The target is an exonuclease from Alphaproteobacteria.

Target sequence: MRAKYIDRLAGEILTGEPDPDSFSTAHMERGKEMEAEARAWYAMTYAPVEQVGFIRLGRAGASPDSLVGDAGGLEIKTAMPTVHLPRLRKGELPNEHRAQVQGNLWISGRQWWDFMSYWPGLPPLVIRVPRDEAYIAKLAAAVDAFNEELDAAVDAIRTFQDFRRAAA

Starting binder, a nanobody (VHH) numbered sequentially along its chain: QVQLQESGGGLVQSGGSLRLSCAASRNISGSVAMGWYRQAPGNQRELVASIFSSGRTFYVDSVKGRFTISRDIAENTVYLQMNSLNPEDTAVYYCKGVWSSRRSTDEYWGKGTQVTVSS

Structure prediction before any mutation:
């Protein structure tokens, strides 16, 4: 998995993504419009938001959808009715988004994160998620472990390069 | 800077109708959302209705079927048609507009217009 991920990143750097046809482009534009509408609904109902790019904390990073005031953030997921309606009935943060939401909280240092599930014409779901310090500690430990493994791989390459230079 | 000016408030008998207007100093076609809030004495300001750039509308349950939000791009004005009014609709009604800048949403409020519904 990790090796495939590295090769995939290298391929993307070297080749770029193919340009989708006009039908695929129309679908992407509808997705952007739905997300913008969801963001507007949130701003009308709750608070203004600020879209941001990449946020760093040491060797860790996140690309949250938006920040909210000084204390919070917002994650928007547009979801077809077959996904959105069960979320509405349950009224909880979907498990598959827990790592992203807590990661945003960890990296940003903020106090809460609103998760929003949205489909035009249906009631939105907005769940305020507080920091879970035990979960964040696990995320941070996993990132530290990954960075240590990366450092070891880099050192192995440098040792090989130094050996080759000394043999010349 | 965006200025919003409400008009059309007043005193009306229960069961009556009023139409509120919100004139904007900036093109509302560029807004991401416009809407109406209300605040009764002793209460927090609450959302009543919104209209989005897509034309889609949203209403709180207490006004569905009675109130209609609309906009006129050419006149740069947002409207709230209020029908079947009852005394619980008595409040100061505020226009709110949200415009998107490159990285943020900016919100603007009008000064409000009083609506009083007598029994």
């Amino acid at each position: 998995m990790r090796a495939k991920y590295i090769d995939r990143l290298a391929g993307e750097i070297l080749t770029g993504e193919p340009d989708p046809d006009s039908f695929s482009t129309a679908h992407m534009e509808r997705g952007k419009e739905m997300e913008a509408e969801a963001r507007a609904w949130y701003a009308m109902t709750y608070a203004p938001v600020e879209q941001v790019g990449f946020i760093r904390l040491g060797r860790a990073g996140a690309s949250p959808d938006s920040l909210v005031g000084d204390a919070g953030g917002l994650e928007i997921k547009t979801a077809m009715p077959t996904v959105h309606l069960p979320r509405l009935r349950k009224g909880e943060l979907p498990n598959e988004h827990r790592a992203q939401v807590q990661g945003n909280l960890w990296i940003s240092g903020r106090q809460w994160w609103d998760f929003m599930s949205y489909w035009p014409g249906l009631p939105p779901l907005v769940i305020r998620v507080p920091r879970d310090e035990a979960y964040i500690a696990k995320l941070a430990a996993a990132v530290d472990a990954f960075n240590e493994e990366l450092d070891a791989a880099v050192d192995a390459i440098r040792t090989f390069q130094d050996f080759r230079r000394a043999a010349a | 800077q965006v200025q919003l000016q409400e008009s059309g408030g007043g005193l009306v008998q229960s069961g009556g109708s009023l139409r509120l207007s919100c004139a904007a100093s900036r093109n509302i076609s560029g807004s991401v959302a416009m809407g109406w809030y209300r605040q009764a004495p002793g209460n927090q300001r609450e959302l009543v209705a919104s209209i989005f750039s897509s034309g889609r509308t949203f209403y709180v349950d207490s006004v569905k079927g009675r109130f209609t939000i609309s906009r006129d791009i050419a006149e740069n004005t947002v409207y709230l048609q209020m029908n079947s009014l009852n005394p619980e609709d008595t409040a100061v009604y505020y226009c709110k507009g949200v415009w998107s800048s490159r990285r943020s949403t900016d919100e603007y409020w009008g000064k409000g217009t009083q609506v009083t519904v007598s029994s």

All structures and binding effects here are computer predictions, not laboratory measurements.

## Mutant 1

In the starting binder, Val32 in CDR1 rests against the target's Ala40, and Glu107 in CDR3 against its Pro48. Would Val32→Leu/Glu107→Ala be a stronger or a weaker candidate for binding?

Prediction: stronger, it seems, and this mutant becomes the current lead. Both new side chains only graze those partners. In the binder's framework, Leu47 replaces Tyr37 in packing against the target's Met44. These contacts do not readily explain the gain, though shedding a negative charge may suit a site with several glutamates.

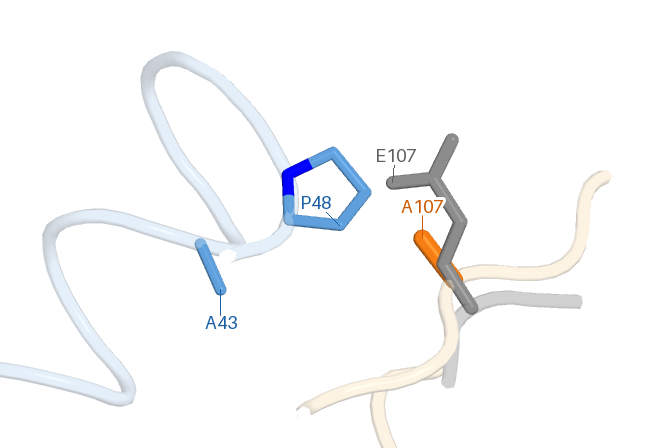
Glu107→Ala beside the target's Ala43 and Pro48, with the old side chain gray, the new one orange and target residues blue. These views use one predicted model apiece and draw its polar contacts as dashes; the discussion ignores those that don't recur across predictions.

## Mutant 2

The binder's Gly35 in CDR1 just brushes the target's Met44. Arg56 in CDR2 forms a salt bridge with the target's Glu37 and lies against its Pro120. If we make Gly35→Phe/Arg56→Glu, do we lose affinity?

Prediction: yes, affinity falls sharply, and no reliable bound arrangement emerges. Glutamate would turn attraction to Glu37 into repulsion, and a phenyl ring may not fit where glycine had no side chain. Either could be responsible.

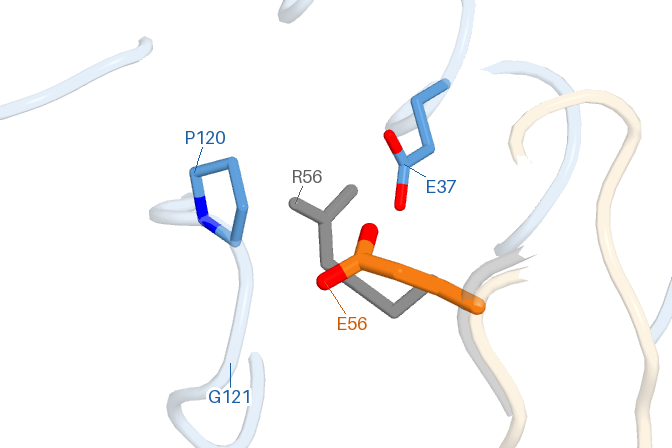
Arg56→Glu, overlaid on the current lead's pose, with the target's Glu37, Pro120 and Gly121.

## Mutant 3

Two CDR2 rings, Phe52 and Phe58, lean on the target's helical Trp41, and Phe52 also covers its Ala40. Imagine a binder differing from the current lead only by Phe52→Glu/Phe58→Leu. How would its affinity compare?

Prediction: much lower, with no dependable placement on the target. Both aromatic partners of Trp41 are gone, and the new glutamate would probably sit on a nonpolar surface near the target's acidic Glu37.

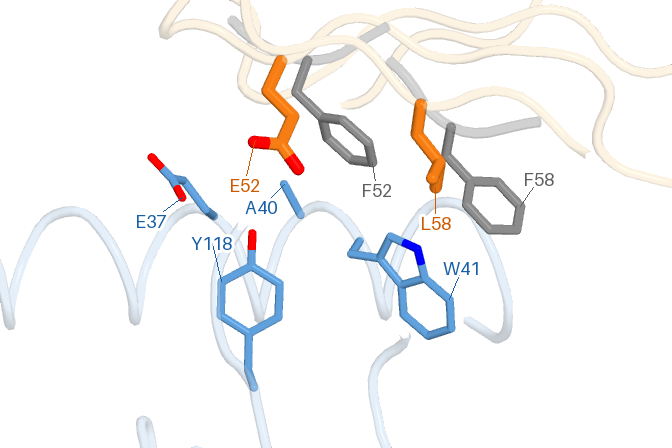
Phe52→Glu/Phe58→Leu with the target's Glu37, Ala40, Trp41 and Tyr118.

## Mutant 4

The binder's Ser54 in CDR2 hardly reaches the target's Glu37, and Ala107 only skims its Pro48. Is Ser54→Asn/Ala107→Ser bad news for binding?

Prediction: yes, it's bad news. Asn54 gains a hydrogen bond to Glu37 and Ser107 lightly touches the target's Ala43 and Pro48, while the binder's Leu47 leaves Met44. The cause is unclear, but an exposed hydrogen bond often adds little, because both partners must give up water to form it.

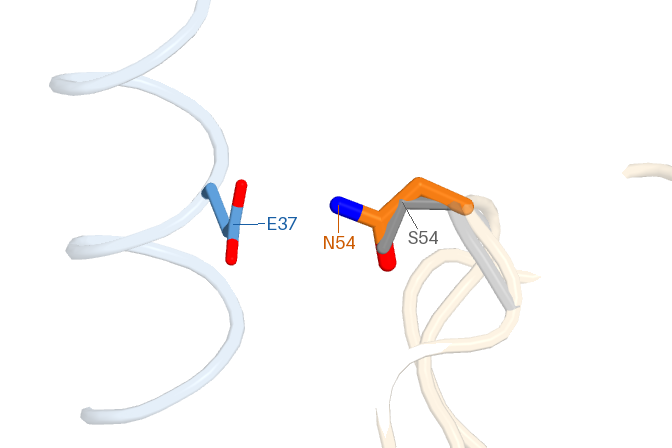
Ser54→Asn beside the target's Glu37.

## Mutant 5

The binder's Phe58 sits against the target's Trp41. Arg103 in CDR3 lies along the target's Gln51, and their backbones share a hydrogen bond. Does Phe58→Ala/Arg103→Ser weaken or strengthen the association?

Prediction: it weakens it. Ser103 keeps the backbone bond but loses the packing, and Ala58 makes no lasting contact. Shortening both side chains probably leaves too little of the target covered.

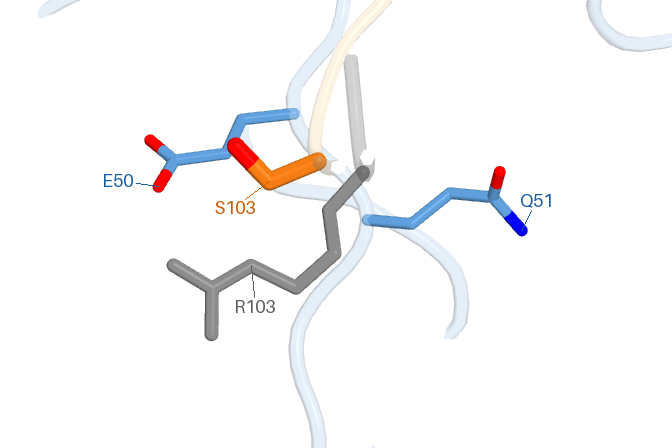
Arg103→Ser with the target's Glu50 and Gln51.

## Mutant 6

Thr105 in CDR3 nestles against the target's Ala43 and holds the backbone of its Val49 with two hydrogen bonds, one from its own backbone. The binder's Ala107 grazes Pro48. Would Thr105→Trp/Ala107→Ile make a stronger or a weaker candidate?

Prediction: far weaker, it seems. Trp105 contacts the target's Arg39, Ala40 and Val49, and Ile107 settles on Pro48, but both bonds to Val49 vanish. So do bonds from the binder's Tyr37 and Lys96 to the target's backbone at Thr45 and Met44. The added bulk probably pushes CDR3 out of position.

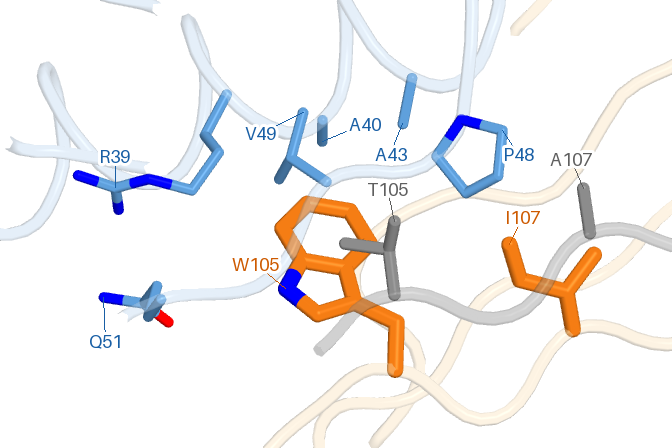
Thr105→Trp/Ala107→Ile with the target's Arg39, Ala40, Ala43, Pro48, Val49 and Gln51.

## Mutant 7

In CDR3, Arg103 and Ser104 lie against the target's loop residues Gln51 and Glu50, respectively. If we make Arg103→Ile/Ser104→Asp, do we lose affinity?

Prediction: yes, a great deal. Ile103 retains only the backbone bond to Gln51, and Asp104 brings its negative charge close to Glu50. Repulsion is a likely cause, perhaps compounded by removing the positive arginine next door.

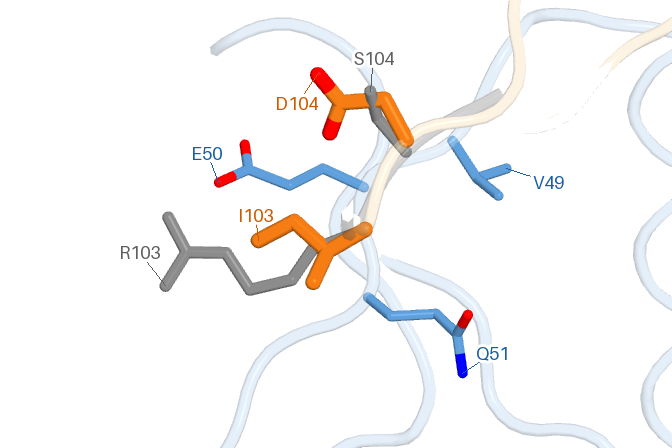
Arg103→Ile/Ser104→Asp with the target's Val49, Glu50 and Gln51.

## Mutant 8

The binder's Phe58 and Arg103 rest on the target's Trp41 and Gln51, respectively. Imagine the current lead with Phe58→Asp/Arg103→Val. How would its affinity compare?

Prediction: lower than the lead's. Asp58 finds no steady partner, and Val103 keeps just the backbone bond. A new hydrogen bond from the binder's Arg56 to the target's Tyr118 does not rescue the mutant. As in mutant 5, lost packing is a plausible cause, but the two positions cannot be separated.

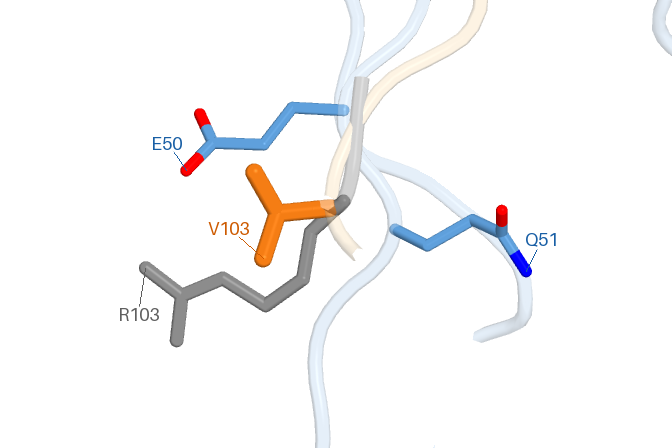
Arg103→Val with the target's Glu50 and Gln51.

## Mutant 9

The binder's Ser104 touches the target's Glu50, while Thr105 meets its Ala43 and bonds to the backbone of its Val49. Is Ser104→Thr/Thr105→Pro bad news for binding?

Prediction: yes, very bad news, and no trustworthy complex forms. Proline has neither a backbone NH nor a hydroxyl to donate a hydrogen bond, and it restricts the loop's shape. That makes it a likelier cause than the mild change at 104.

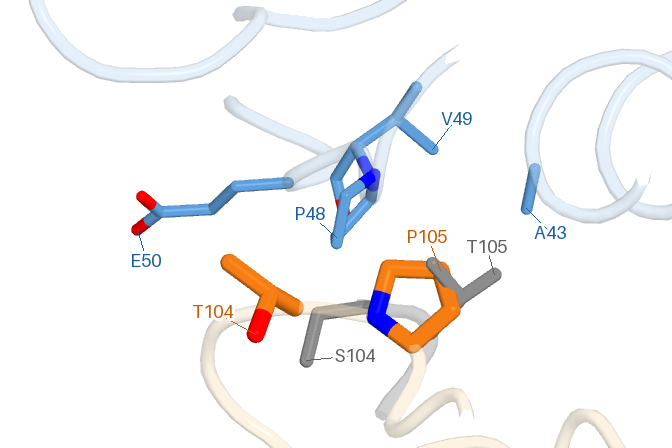
Ser104→Thr/Thr105→Pro with the target's Ala43, Pro48, Val49 and Glu50.

## Mutant 10

In CDR2, Arg56 pairs with the target's Glu37 and touches its Pro120, while Phe58 meets its Trp41. Does Arg56→Tyr/Phe58→Tyr weaken or strengthen the association?

Prediction: it weakens it. Both tyrosines contact Trp41, and Tyr56 also reaches the target's Gly121, but the salt bridge is gone. Since position 58 keeps its ring and its partner, losing the positive charge at 56 is the more likely explanation.

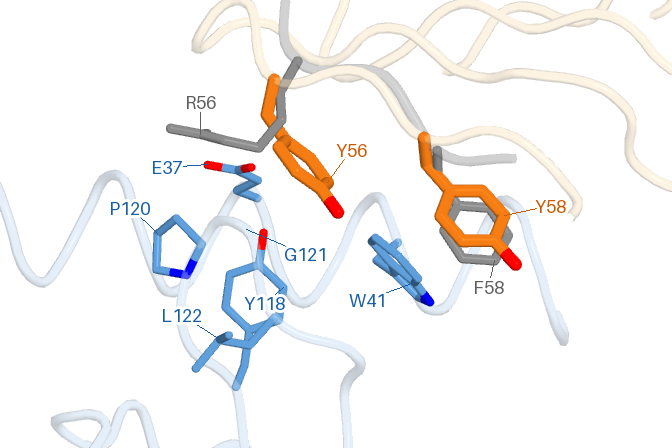
Arg56→Tyr/Phe58→Tyr with the target's Glu37, Trp41, Tyr118, Pro120, Gly121 and Leu122.

## Mutant 11

The binder's Leu32 and Ser54 make only glancing contact with the target's Ala40 and Glu37, respectively. Would Leu32→Val/Ser54→Pro be a stronger or a weaker candidate?

Prediction: much weaker, it seems. Val32 packs against Ala40, as it did at the start, while Pro54 has no stable contact. So small a loss of contact hardly explains the drop. Proline may distort the CDR2 turn between Phe52 and Arg56.

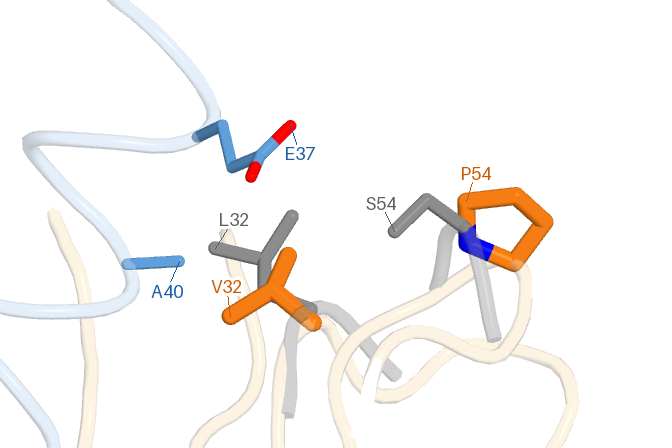
Leu32→Val/Ser54→Pro with the target's Glu37 and Ala40.

## Mutant 12

Ser50 in the binder's CDR2 scarcely touches the target's Met44. Thr105 sits against the target's Ala43, doubly hydrogen-bonded to its Val49. If we make Ser50→Trp/Thr105→Val, do we lose affinity?

Prediction: yes, affinity falls steeply. Trp50 contacts the target's Trp41 and Met44, but the binder's Phe52 comes off Ala40. Val105 touches the target's Arg39 and Val49 and keeps the backbone-to-backbone bond, though it has no hydroxyl for the second. Crowding by tryptophan, the missing hydroxyl or both may be to blame.

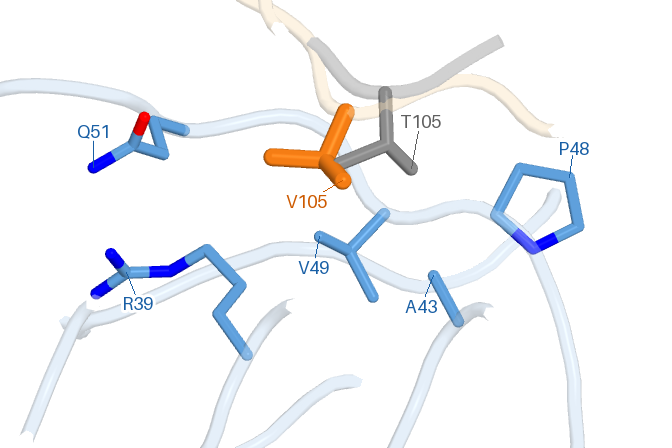
Thr105→Val with the target's Arg39, Ala43, Pro48, Val49 and Gln51.

## Mutant 13

Ala33 in CDR1 contacts only the target's Met44, and Ser104 in CDR3 lies against its Glu50. Imagine the current lead with Ala33→Ile/Ser104→Ile. How would its affinity compare?

Prediction: much higher, and this mutant becomes the current lead, retaining Leu32 and Ala107. Ile33 spans the target's Ala40, Trp41 and Met44, while Ile104 stays on Glu50. The binder's Leu32 and Val98 now press on Ala40, and Phe52 on Glu37, although Tyr37 loses its hydrogen bonds to the target's backbone. Better filling of the helix's nonpolar face probably helps, but Ile104 may share the credit.

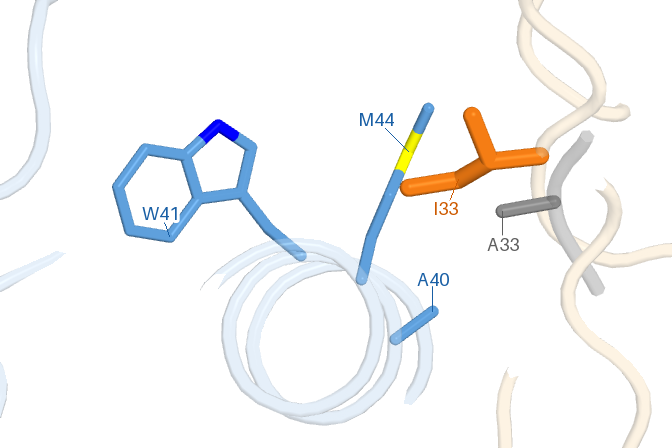
Ala33→Ile with the target's Ala40, Trp41 and Met44.

## Mutant 14

In CDR3, Lys96 rests on the target's Met44 and hydrogen-bonds to its backbone, while Asp106 touches the target's Pro48. Is Lys96→Ile/Asp106→Glu bad news for binding?

Prediction: no, neither good nor bad, so the current lead stays. Ile96 gives up the hydrogen bond but still contacts Met44, and Glu106 remains on Pro48. Packing may matter more here than the lysine's bond.

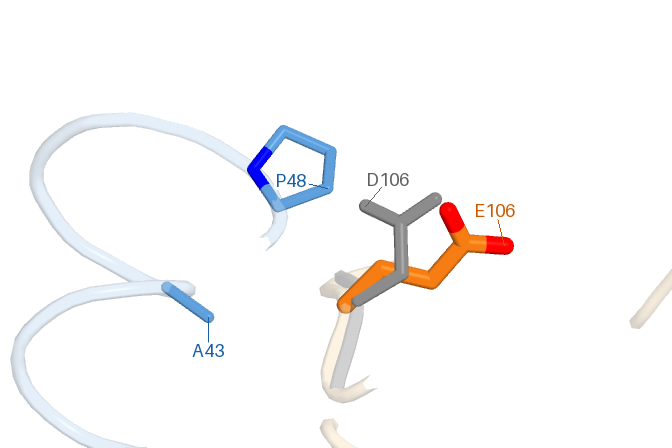
Asp106→Glu with the target's Ala43 and Pro48.

## Mutant 15

The binder's Ile33 covers the target's Ala40, Trp41 and Met44, and Phe52 lies against its Glu37. Does Ile33→Pro/Phe52→Ile weaken or strengthen the association?

Prediction: it weakens it greatly. Pro33 keeps Ala40 and Met44 but loses Trp41, Ile52 makes no consistent contact, and the binder's Arg56 slips off Pro120. Both new side chains are nonpolar, which suggests that this surface needs reach and shape as well as hydrophobicity.

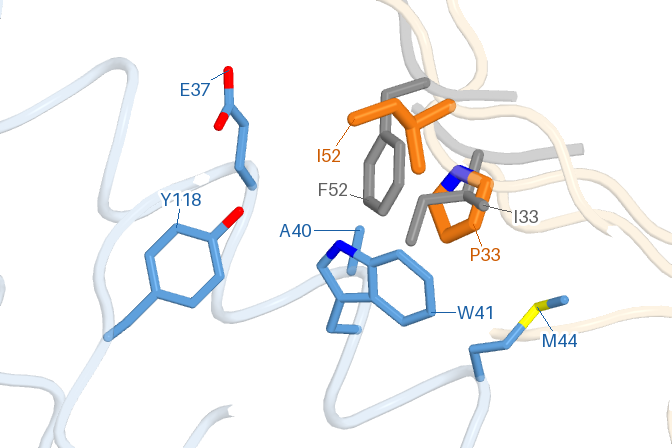
Ile33→Pro/Phe52→Ile with the target's Glu37, Ala40, Trp41, Met44 and Tyr118.

## Mutant 16

The binder's Leu32 rests on the target's Ala40. Arg103 now forms a salt bridge with the target's Glu50, besides its packing and backbone bond with Gln51. Would Leu32→His/Arg103→Thr be a stronger or a weaker candidate?

Prediction: neither; it seems equivalent, and the current lead is kept. His32 still meets Ala40, and Thr103 preserves both contacts with Gln51. The salt bridge appears dispensable, unless histidine offsets its loss.

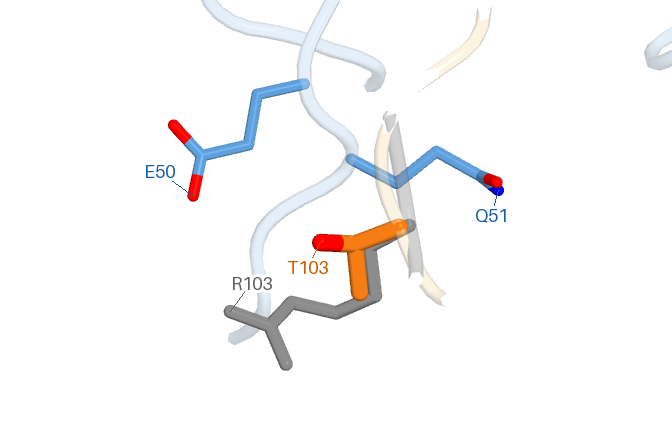
Arg103→Thr with the target's Glu50 and Gln51.

## What this target wants

The best design is mutant 13, carrying Val32→Leu/Ala33→Ile/Ser104→Ile/Glu107→Ala. It is predicted to bind far better than the starting nanobody, with a confidently modelled interface.

Final sequence: QVQLQESGGGLVQSGGSLRLSCAASRNISGSLIMGWYRQAPGNQRELVASIFSSGRTFYVDSVKGRFTISRDIAENTVYLQMNSLNPEDTAVYYCKGVWSSRRITDAYWGKGTQVTVSS

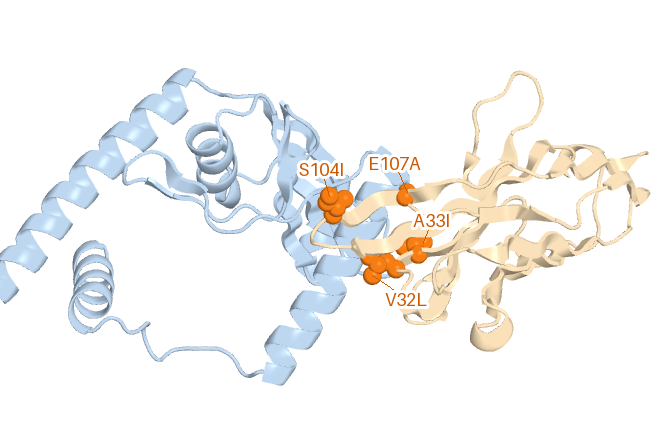
The final complex, with the target pale blue, the binder pale orange and side chains that differ from the start as orange spheres.

Because every mutant pairs two changes, lessons about single positions are inferences. The predictions favor close nonpolar cover of the target's Ala40, Trp41 and Met44, supplied by the binder's Ile33 with help from Leu32, Val98 and the side chain at 96. Near the target's Glu37, they favor a positive Arg56 and an aromatic Phe52. Phe58 is also prudent to keep, although it is not among the final design's firm contacts.

Along the target's loop from Pro48 to Gln51, the predictions favor backbone hydrogen bonds from binder positions 103 and 105, with threonine at 105 and an uncharged residue such as isoleucine at 104. Positions 32, 96, 103 and 106 seem to allow some variety when their packing is preserved.

They disfavor acidic side chains at binder positions 52, 56, 58 and 104, proline at 33, 54 and 105, and large rings in place of the small residues at 35, 50 and 105.